Q: The target is a methyltransferase FkbM domain-containing protein from Sphingomonadales.

Target sequence: MNVRDQYAGIKRLAVGTPLGRFALATRDVWEFLRIRKEYAGTKVNDQLATYYVARLCKPGATFVDIGAHIGSTFAEVRHHLPTVKIIAVEAIPDKAKHLKAKFPWAQIICGALSEKEGEVSFFVNVEQSGYSSLARNGSAVREITVPSIRLDQVVLADDVDVIKLDVEGAELGVLRGAGDLVARCRPTIMFESGPGEVLGYSHEALFDWFVEHDYHIVLPNRLPHSGRPLTKEGFLEAHEYPFRSLNYFAVAAERVAEVRERARTL

Starting minibinder: MSFESRVKDARKIFGIDEDDEDEEEDFIYMLANLIFLFEKRFKKSGFFSPVYKLAFLYIAEQLKEQFQLRLKKKKKR

Predicted structure:
């Protein structure tokens, strides 16, 4: 049984009752009570990452949301920081169309980010039980082909301050296509790095890329203090069961004090 | 409440003196961040009930167990 199923059940029973009002008041901590014991720290870090990424960007600067999906992150950024400019990148054309329609104030770029130009294939679920699918049991997938582009080709702004990077294991490829942007803007990067081996690169290679570009990697719980950044050994250990986080902050070495101070004021 | 004040509170609650070890430091800072999350994200939802206090204590105890597990792993190496 997952957390969503439990929320749905509680809402059905409690709608329009005094118990329902009480349940809504306590639901914010529900996620902590539902999580398995060994992942308590992971959940704290996850919620910290979400909190900080929405609030760290300098007013008036540019936030880049890579792997924007339904746009929830950059919408929170805009809510908390109304002068921040939004560039969002989404590989799936239908999702990008939805984002353009829903968020006309954001610059939406459709394309798969990688190290090199080319094409990439995606498999998407077809929600419609329709005439165009052989999988009548509700698990139909359709292959689409989208252009593969480098981040340096499409984000030319000089004031990129924060990047959220969540592309389901392709993070290093995106970074390798972003050398000019990273050198030019020195943005703080929140990136996803989960446990496992299905990323097409090693966690060591990802760590080495950041170090080679003079970045420090920190867990979200360490962002507001002057503690040491993760060593390579610490970063690798953070991916071992029970893993410490799914999201990390990479901060340019020369900006560590600045970013720490901003996090402390939030 | 400042981050430093939250660190001081966490050390007092769990009887952990100022130290140099990464695992004890991480545990203390994780507790300070849990206090921060309860102040900034969860308290606004009307949190003044014993439910939130019990949830905080439950999660803090889980963080302590996680810390102790990590110490055991490091001693084996």
């Amino acid at each position: 049984m997952n957390v969503r199923d439990q929320y749905a059940g509680i809402k059905r029973l409690a709608v329009g009752t005094p118990l329902g009002r009480f349940a809504l008041a306590t639901r914010d901590v529900w996620e902590f009570l539902r999580i398995r014991k060994e992942y308590a720290g992971t959940k704290v870090n996850d919620q910290l990452a979400t909190y900080y990424v929405a609030r760290l960007c300098k007013p008036g600067a540019t936030f880049v949301d890579i792997g924007a999906h339904i746009g929830s992150t950059f919408a929170e950024v805009r809510h908390h920081l109304p002068t921040v400019k939004i560039i969002a990148v989404e590989a799936i054309p239908d999702k990008a169309k939805h984002l353009k329609a829903k968020f006309p104030w954001a610059q939406i770029i459709c394309g798969a980010l990688s190290e090199k130009e080319g094409e990439v294939s995606f498999f998407v679920n077809v929600e419609q039980s329709g005439y165009s699918s052989l999988a009548r049991n509700g698990s139909a997938v359709r292959e689409i082909t989208v252009p593969s582009i480098r981040l340096d080709q499409v984000v030319l702004a000089d004031d990129v301050d924060v990047i959220k990077l969540d592309v389901e294991g392709a993070e290093l490829g995106v970074l390798r296509g972003a050398g000019d942007l990273v050198a030019r803007c020195r943005p703080t990067i929140m990136f996803e790095s989960g446990p496992g081996e299905v990323l097409g690169y090693s966690h060591e290679a990802l760590f080495d890329w950041f170090v080679e570009h003079d970045y420090h990697i920190v867990l979200p719980n360490r962002l507001p203090h002057s503690g040491r950044p993760l060593t390579k050994e610490g970063f690798l250990e953070a991916h071992e069961y029970p893993f410490r986080s799914l999201n990390y902050f990479a901060v340019a070495a020369e900006r560590v004090a600045e970013v720490r101070e901003r996090a402390r004021t939030l | 409440m400042s981050f430093e004040s939250r660190v001081k509170d966490a050390r007092k609650i769990f009887g952990i003196d100022e130290d140099d070890e990464d695992e004890e430091e991480d545990f203390i800072y994780m507790l300070a961040n849990l206090i921060f999350l309860f102040e900034k994200r969860f308290k606004k939802s009307g949190f003044f009930s014993p439910v939130y206090k019990l949830a905080f204590l439950y999660i803090a105890e889980q963080l302590k167990e996680q810390f102790q597990l990590r110490l055991k792993k490091k001693k084996k190496r």

A: All structures and binding effects here are computed predictions, not experimental measurements.

Q: The first step changes the binder with L37N, R41Y and A55L. On helix 2, L37 lies against target V44, Q47 and L48, while R41 grazes target D28, Q47, T50 and Y51. On helix 3, A55 meets target V29 and L33. What happens?

A: The combination is predicted to be deleterious, so the starting sequence remains the working design. The model cannot place this variant reliably. Polar asparagine may suit the largely nonpolar patch poorly, but any of the changes could be responsible.

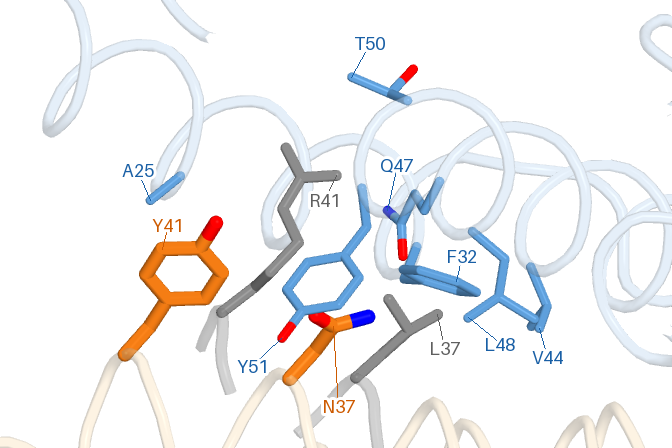
L37N and R41Y near target V44, Q47, L48 and Y51, with old side chains gray, new ones orange and target residues blue. Dashes in these pictures mark polar contacts in a single prediction; the text goes by what most predictions agree on, which may be fewer bonds.

Q: What about Y29A alone? This helix 2 tyrosine rests on target R222 and H225.

A: By the model, the variant is less likely to bind, and it is dropped. Its position is uncertain, but alanine probably cannot replace the broad surface that a ring offers arginine and histidine.

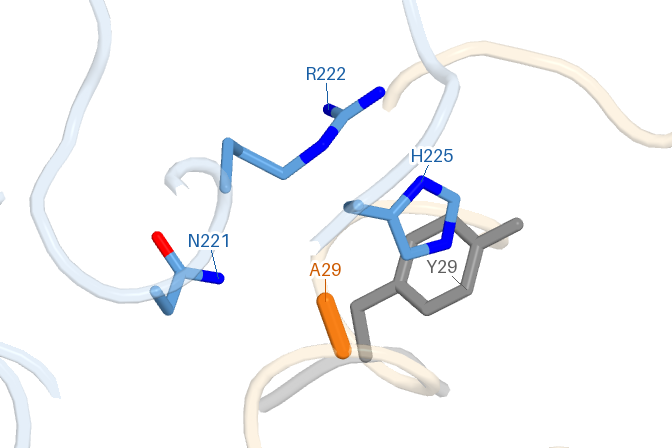
Y29A beside target N221, R222 and H225.

Q: Next come F42V and Y58D. F42 on helix 2 touches target D28, V29 and F32, and Y58 on helix 3 touches target L33.

A: The pair is predicted to be deleterious and is set aside. No dependable arrangement emerges. Both changes take an aromatic ring off a mostly hydrophobic stretch of target helix, which may be the cost.

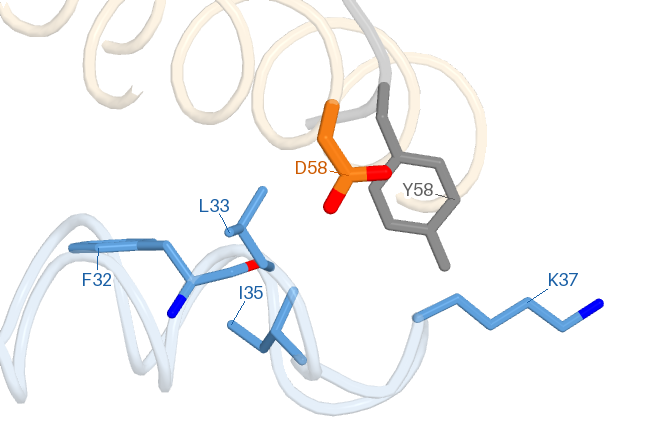
Y58D near target F32, L33, I35 and K37.

Q: And L37W with S45M, both on helix 2? L37 contacts target V44, Q47 and L48, whereas S45 has no consistent partner.

A: Binding becomes less likely by the model, so neither is kept. The complex is too uncertain to read. Tryptophan may be too bulky here, though the methionine could also matter.

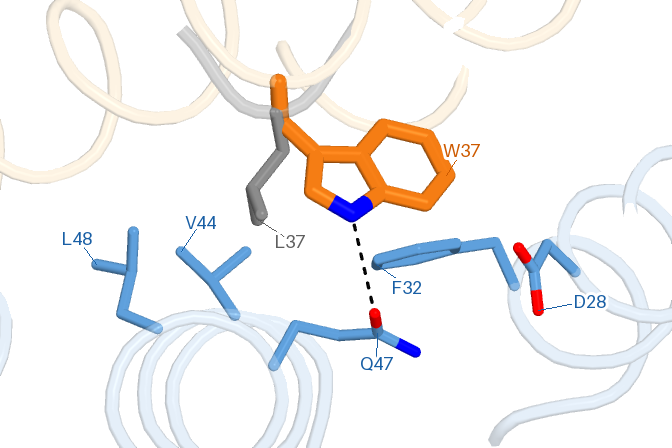
L37W among target F32, V44, Q47 and L48.

Q: How does L34A fare? This helix 2 leucine only brushes target V44.

A: It is predicted to be strongly beneficial and enters the working design. Alanine also just brushes V44, but contacts appear elsewhere: binder F38 meets target F32, binder R41 hydrogen-bonds to target Q47, and binder Y58 to the backbone of target I35. The smaller side chain may let both helices settle better against the target.

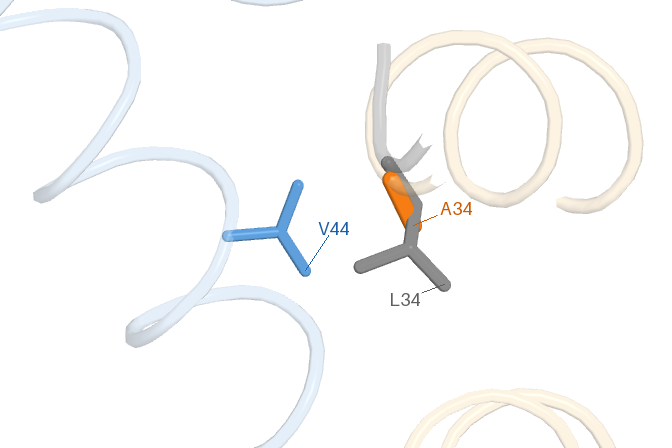
L34A next to target V44.

Q: Now E25D and L69F. E25 on helix 2 forms a salt bridge with target R222, and L69 on helix 3 leans on target K37 and P242.

A: This variant is much less likely to bind, by the model, and is discarded. Without a trustworthy structure the cause is open: aspartate shortens the acid's reach, and a rigid ring may fit the target's loops poorly.

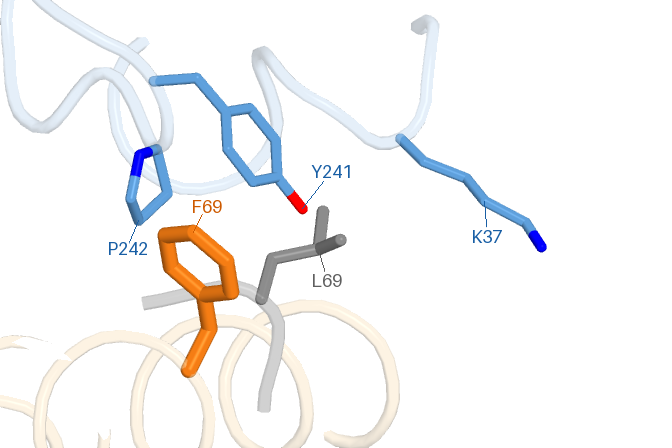
L69F near target K37, Y241 and P242.

Q: What if E25L, at that same salt bridge, comes with R70W? R70 on helix 3 pairs with target E237, hydrogen-bonds to the backbone of target P242 and presses against target R244, another positive charge.

A: A large benefit is predicted, and both join the working design. The new side chains make only glancing contact, L25 with target R222 and W70 with target E237 and P242. Binder F3, D22 and Y29 gain contacts with target R264, R222 and N221, respectively, while binder E23 loses its salt bridge to target R244 and binder M30 leaves target V44 and N45. Relieved repulsion or leucine's preference for helices may contribute, but neither change is isolated.

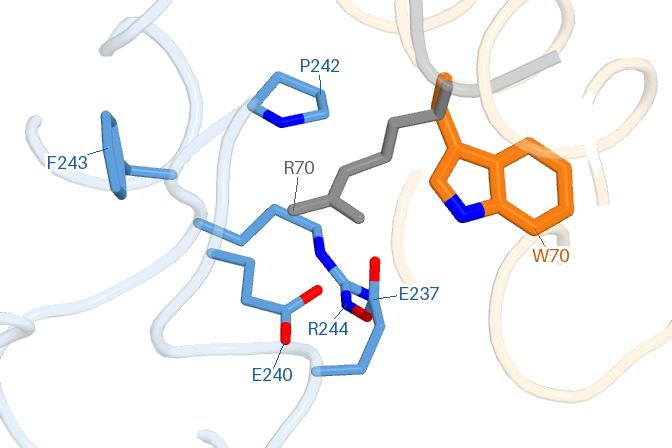
R70W beside target E237, P242 and R244.

Q: Take E23D, F36Y and K40R, all on helix 2. E23 sits near the similarly charged target E237, F36 touches target Y51 and L266, and K40 also touches that tyrosine.

A: Together they are predicted to be strongly deleterious, and none is kept. Binder D23 pairs with target R244, binder Y36 and R40 hydrogen-bond to target Y51, and Y36 also bonds to the backbone of target L266. These gains do not explain the result. Burying polar groups may cost more than the bonds repay, and helix 3 loses some packing on target K37 and A40.

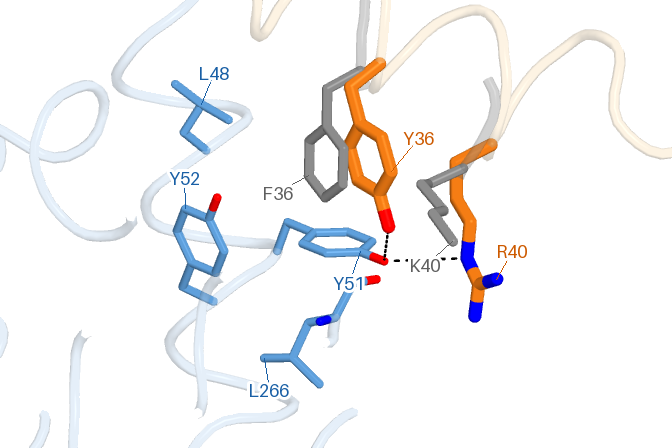
F36Y and K40R near target L48, Y51, Y52 and L266.

Q: What about F36L, at that same site, with Q66E? Q66 on helix 3 hydrogen-bonds to the target backbone at K37, E38, G41 and F243.

A: The model makes binding far less likely, so the working design stands. Binder L36 finds no lasting partner, binder K40 leaves target Y51, and binder E66 bonds to the backbone of target A40 and G41. Leucine may lack the ring's reach, and glutamate, unlike glutamine, cannot donate side-chain hydrogen bonds to backbone carbonyls.

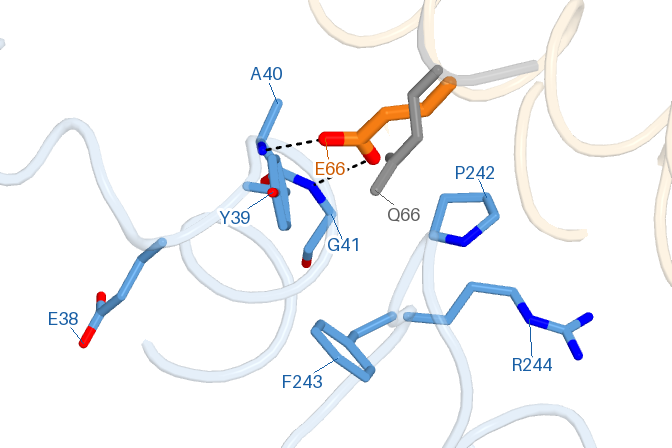
Q66E among target E38, A40, G41, P242 and F243.

Q: The next step combines Y29H, F48V and Y52Q. Y29 covers target N221, R222 and H225, loop residue F48 touches target F22, and Y52 on helix 3 touches target V29.

A: It is predicted to be highly deleterious and is dropped. The model settles on no clear placement, perhaps because large aromatic side chains are lost at several sites at once.

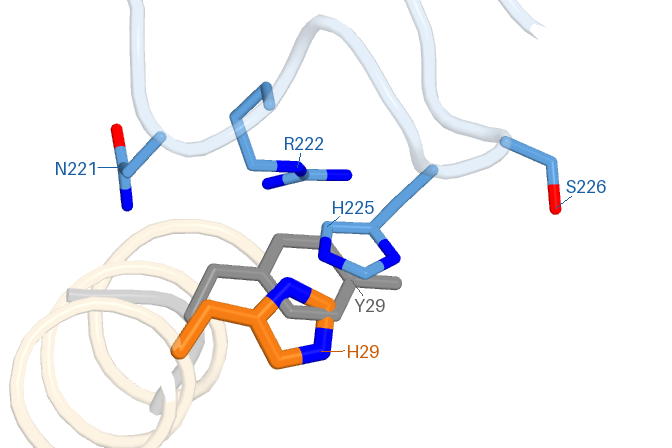
Y29H beside target N221, R222 and H225.

Q: And R41K alone? R41 now pairs with target D28, hydrogen-bonds to target Q47 and rests on target Y51.

A: The prediction is neutral, and arginine stays. Lysine preserves the salt bridge and hydrogen bond without touching the tyrosine, suggesting that a long, positive side chain is enough.

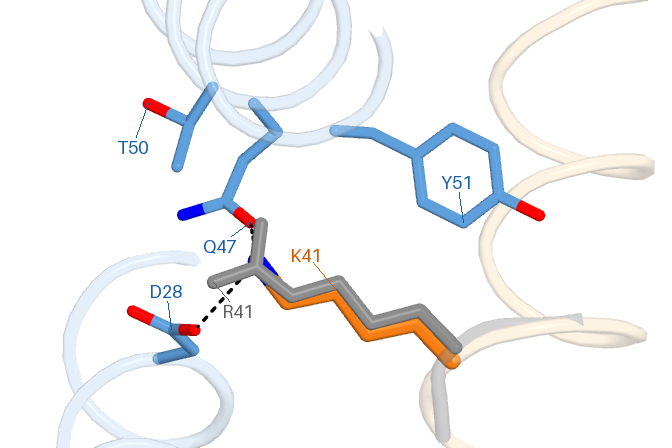
R41K near target D28, Q47 and Y51.

Q: On helix 3, what do Q62D, L63V and W70N do? Q62 touches target K37 and bonds to its backbone, L63 meets target A40 and V44, and W70 skims target E237 and P242.

A: They leave the design much less likely to bind, by the model, and are not retained. No reliable contacts can be read. All three replacements are shorter and tend to favor helices less, which may undermine this segment.

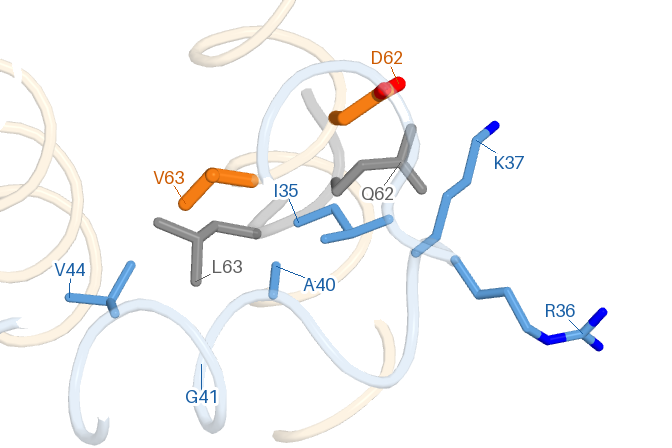
Q62D and L63V near target K37, A40 and V44.

Q: Suppose Y29H comes with R41N and E65Q. Y29 lies on target N221, R222 and H225, R41 engages target D28, Q47 and Y51, and E65 on helix 3 touches target K37.

A: That is predicted to be deleterious, leaving the working design as it is. Binder H29 keeps only target H225, binder N41 trades its partners for target V29, and binder Q65 still touches target K37. Reduced ring contact and the missing salt bridge are both plausible causes.

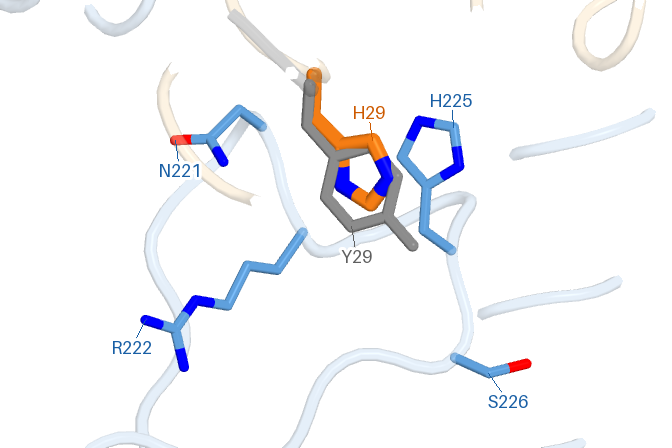
Y29H with target N221, R222, H225 and S226.

Q: How about D26V, Y52Q and L69W? D26 on helix 2 pairs with target R222 and touches target L219, Y52 meets target V29, and L69 meets target K37, E38 and P242.

A: The predicted effect is strongly deleterious, so all are discarded. Binder V26 has just a backbone hydrogen bond to target N221, binder Q52 has no stable contact, and binder W69 shifts to target Y241 and P242. Losing the acid beside an arginine may hurt, though the effects cannot be separated.

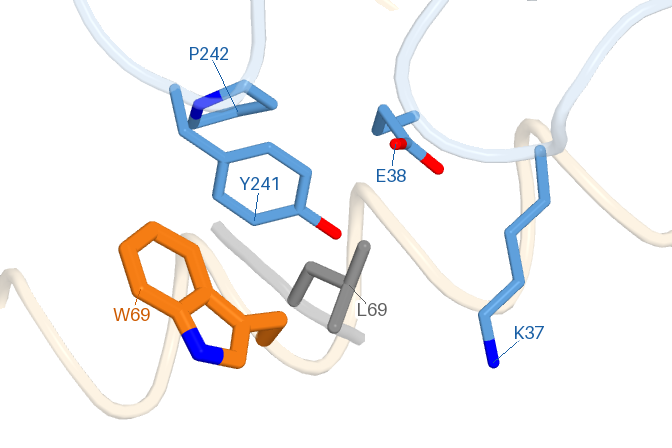
L69W among target K37, E38, Y241 and P242.

Q: Next are M30N and Q62K. M30 on helix 2 contacts target G41, N221 and R244, and Q62 bonds to the backbone of target K37.

A: The pair is predicted to be neutral and is not carried forward. Binder N30 hydrogen-bonds to target N221, and binder K62 lies along target I35 and K37. Binder D22 swaps target R228 for R222 and R244, while binder F42 loses target D28 and F32, so gains and losses may cancel.

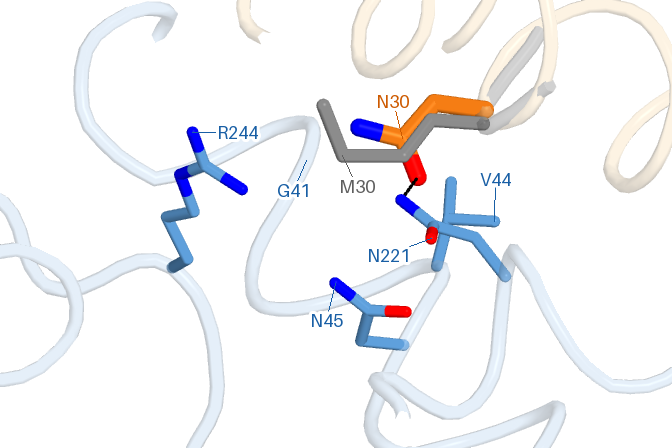
M30N near target G41, N221 and R244.

Q: And Q62K with D22E and N33G, both on helix 2? Q62 holds target K37 as before. D22 pairs with target R228 and has a backbone hydrogen bond to target R222. N33 touches target L48 and bonds to target H225 and the N221 backbone.

A: By the model, this design is more likely to bind, and it becomes the working design. Binder E22 forms a salt bridge with target R222, binder K62 again lies along target I35 and K37, and binder G33 hardly reaches the target. Binder F36 gains target L48 and Y52, and binder I59 gains target V44, though binder R41 loses its bond to target Q47. Glycine may allow closer packing and glutamate may reach better, but no single change can be credited.

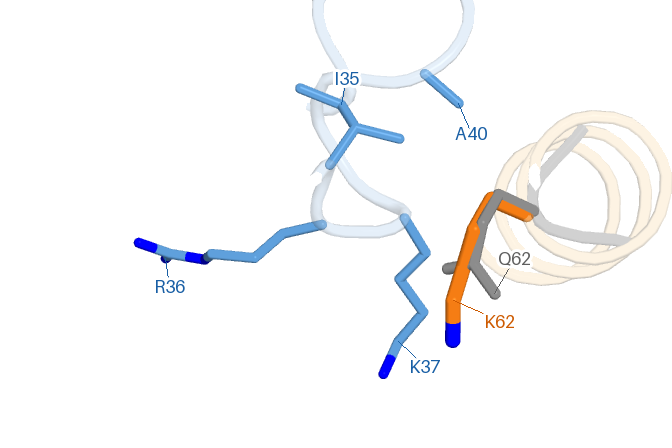
Q62K beside target I35, R36 and K37.

Q: What does E4L do? This helix 1 glutamate forms a salt bridge with target R264.

A: It is predicted to be deleterious, so glutamate stays. Leucine makes no persistent target contact, and binder K73 also loses its salt bridge to target E237. The missing charge pair at position 4 is the simplest explanation.

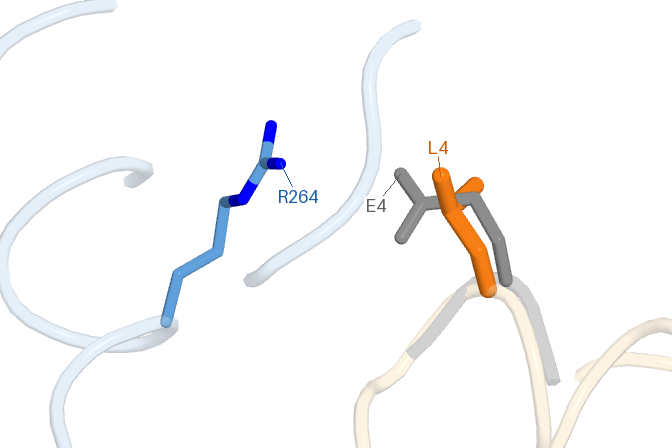
E4L near target R264.

Q: Which design is best overall?

A: The one carrying D22E, E25L, N33G, L34A, Q62K and R70W. By the model, it is far more likely to bind than the start, and its interface is predicted with confidence.

Its sequence: MSFESRVKDARKIFGIDEDDEEEELDFIYMLAGAIFLFEKRFKKSGFFSPVYKLAFLYIAEKLKEQFQLWLKKKKKR

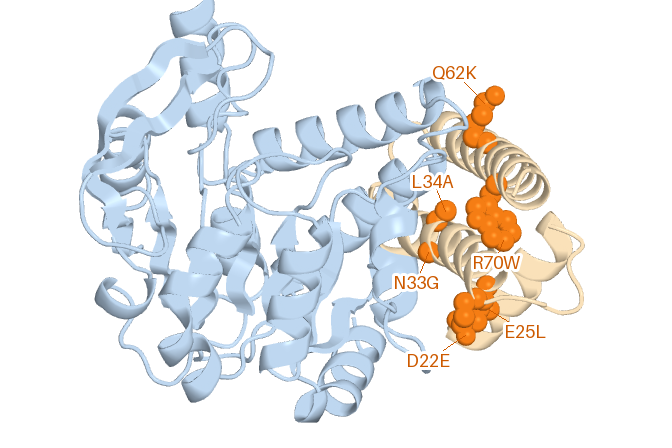
The whole final complex, with the target pale blue, the binder pale orange and side chains that differ from the start as orange spheres.

Q: What does this target want from a binder?

A: The predictions favor hydrophobic side chains along the target's helices: binder F36 and L37 over target L48 and Y51, and binder F42, Y52, Y58 and I59 across target V29, F32 and L33. Facing target V44, they favor small residues, with alanine at binder position 34 and possibly glycine at 33.

Around that core, they favor tyrosine at binder position 29 against target R222 and H225, and complementary charges: binder E4 for target R264, binder E22 and D26 for target R222, and arginine or lysine at binder position 41 for target D28. Binder Q66 supplies an amide for the target's exposed backbone, with leucine at 69 alongside.

They argue against stripping the aromatic rings, shortening helix 3's contact residues or adding polar groups around target Y51 just for hydrogen bonds, and perhaps against a positive charge beside target R244. The support is most direct at binder positions 4, 29, 34 and 41, each changed alone. The rest is inferred from combined changes and modelled contacts.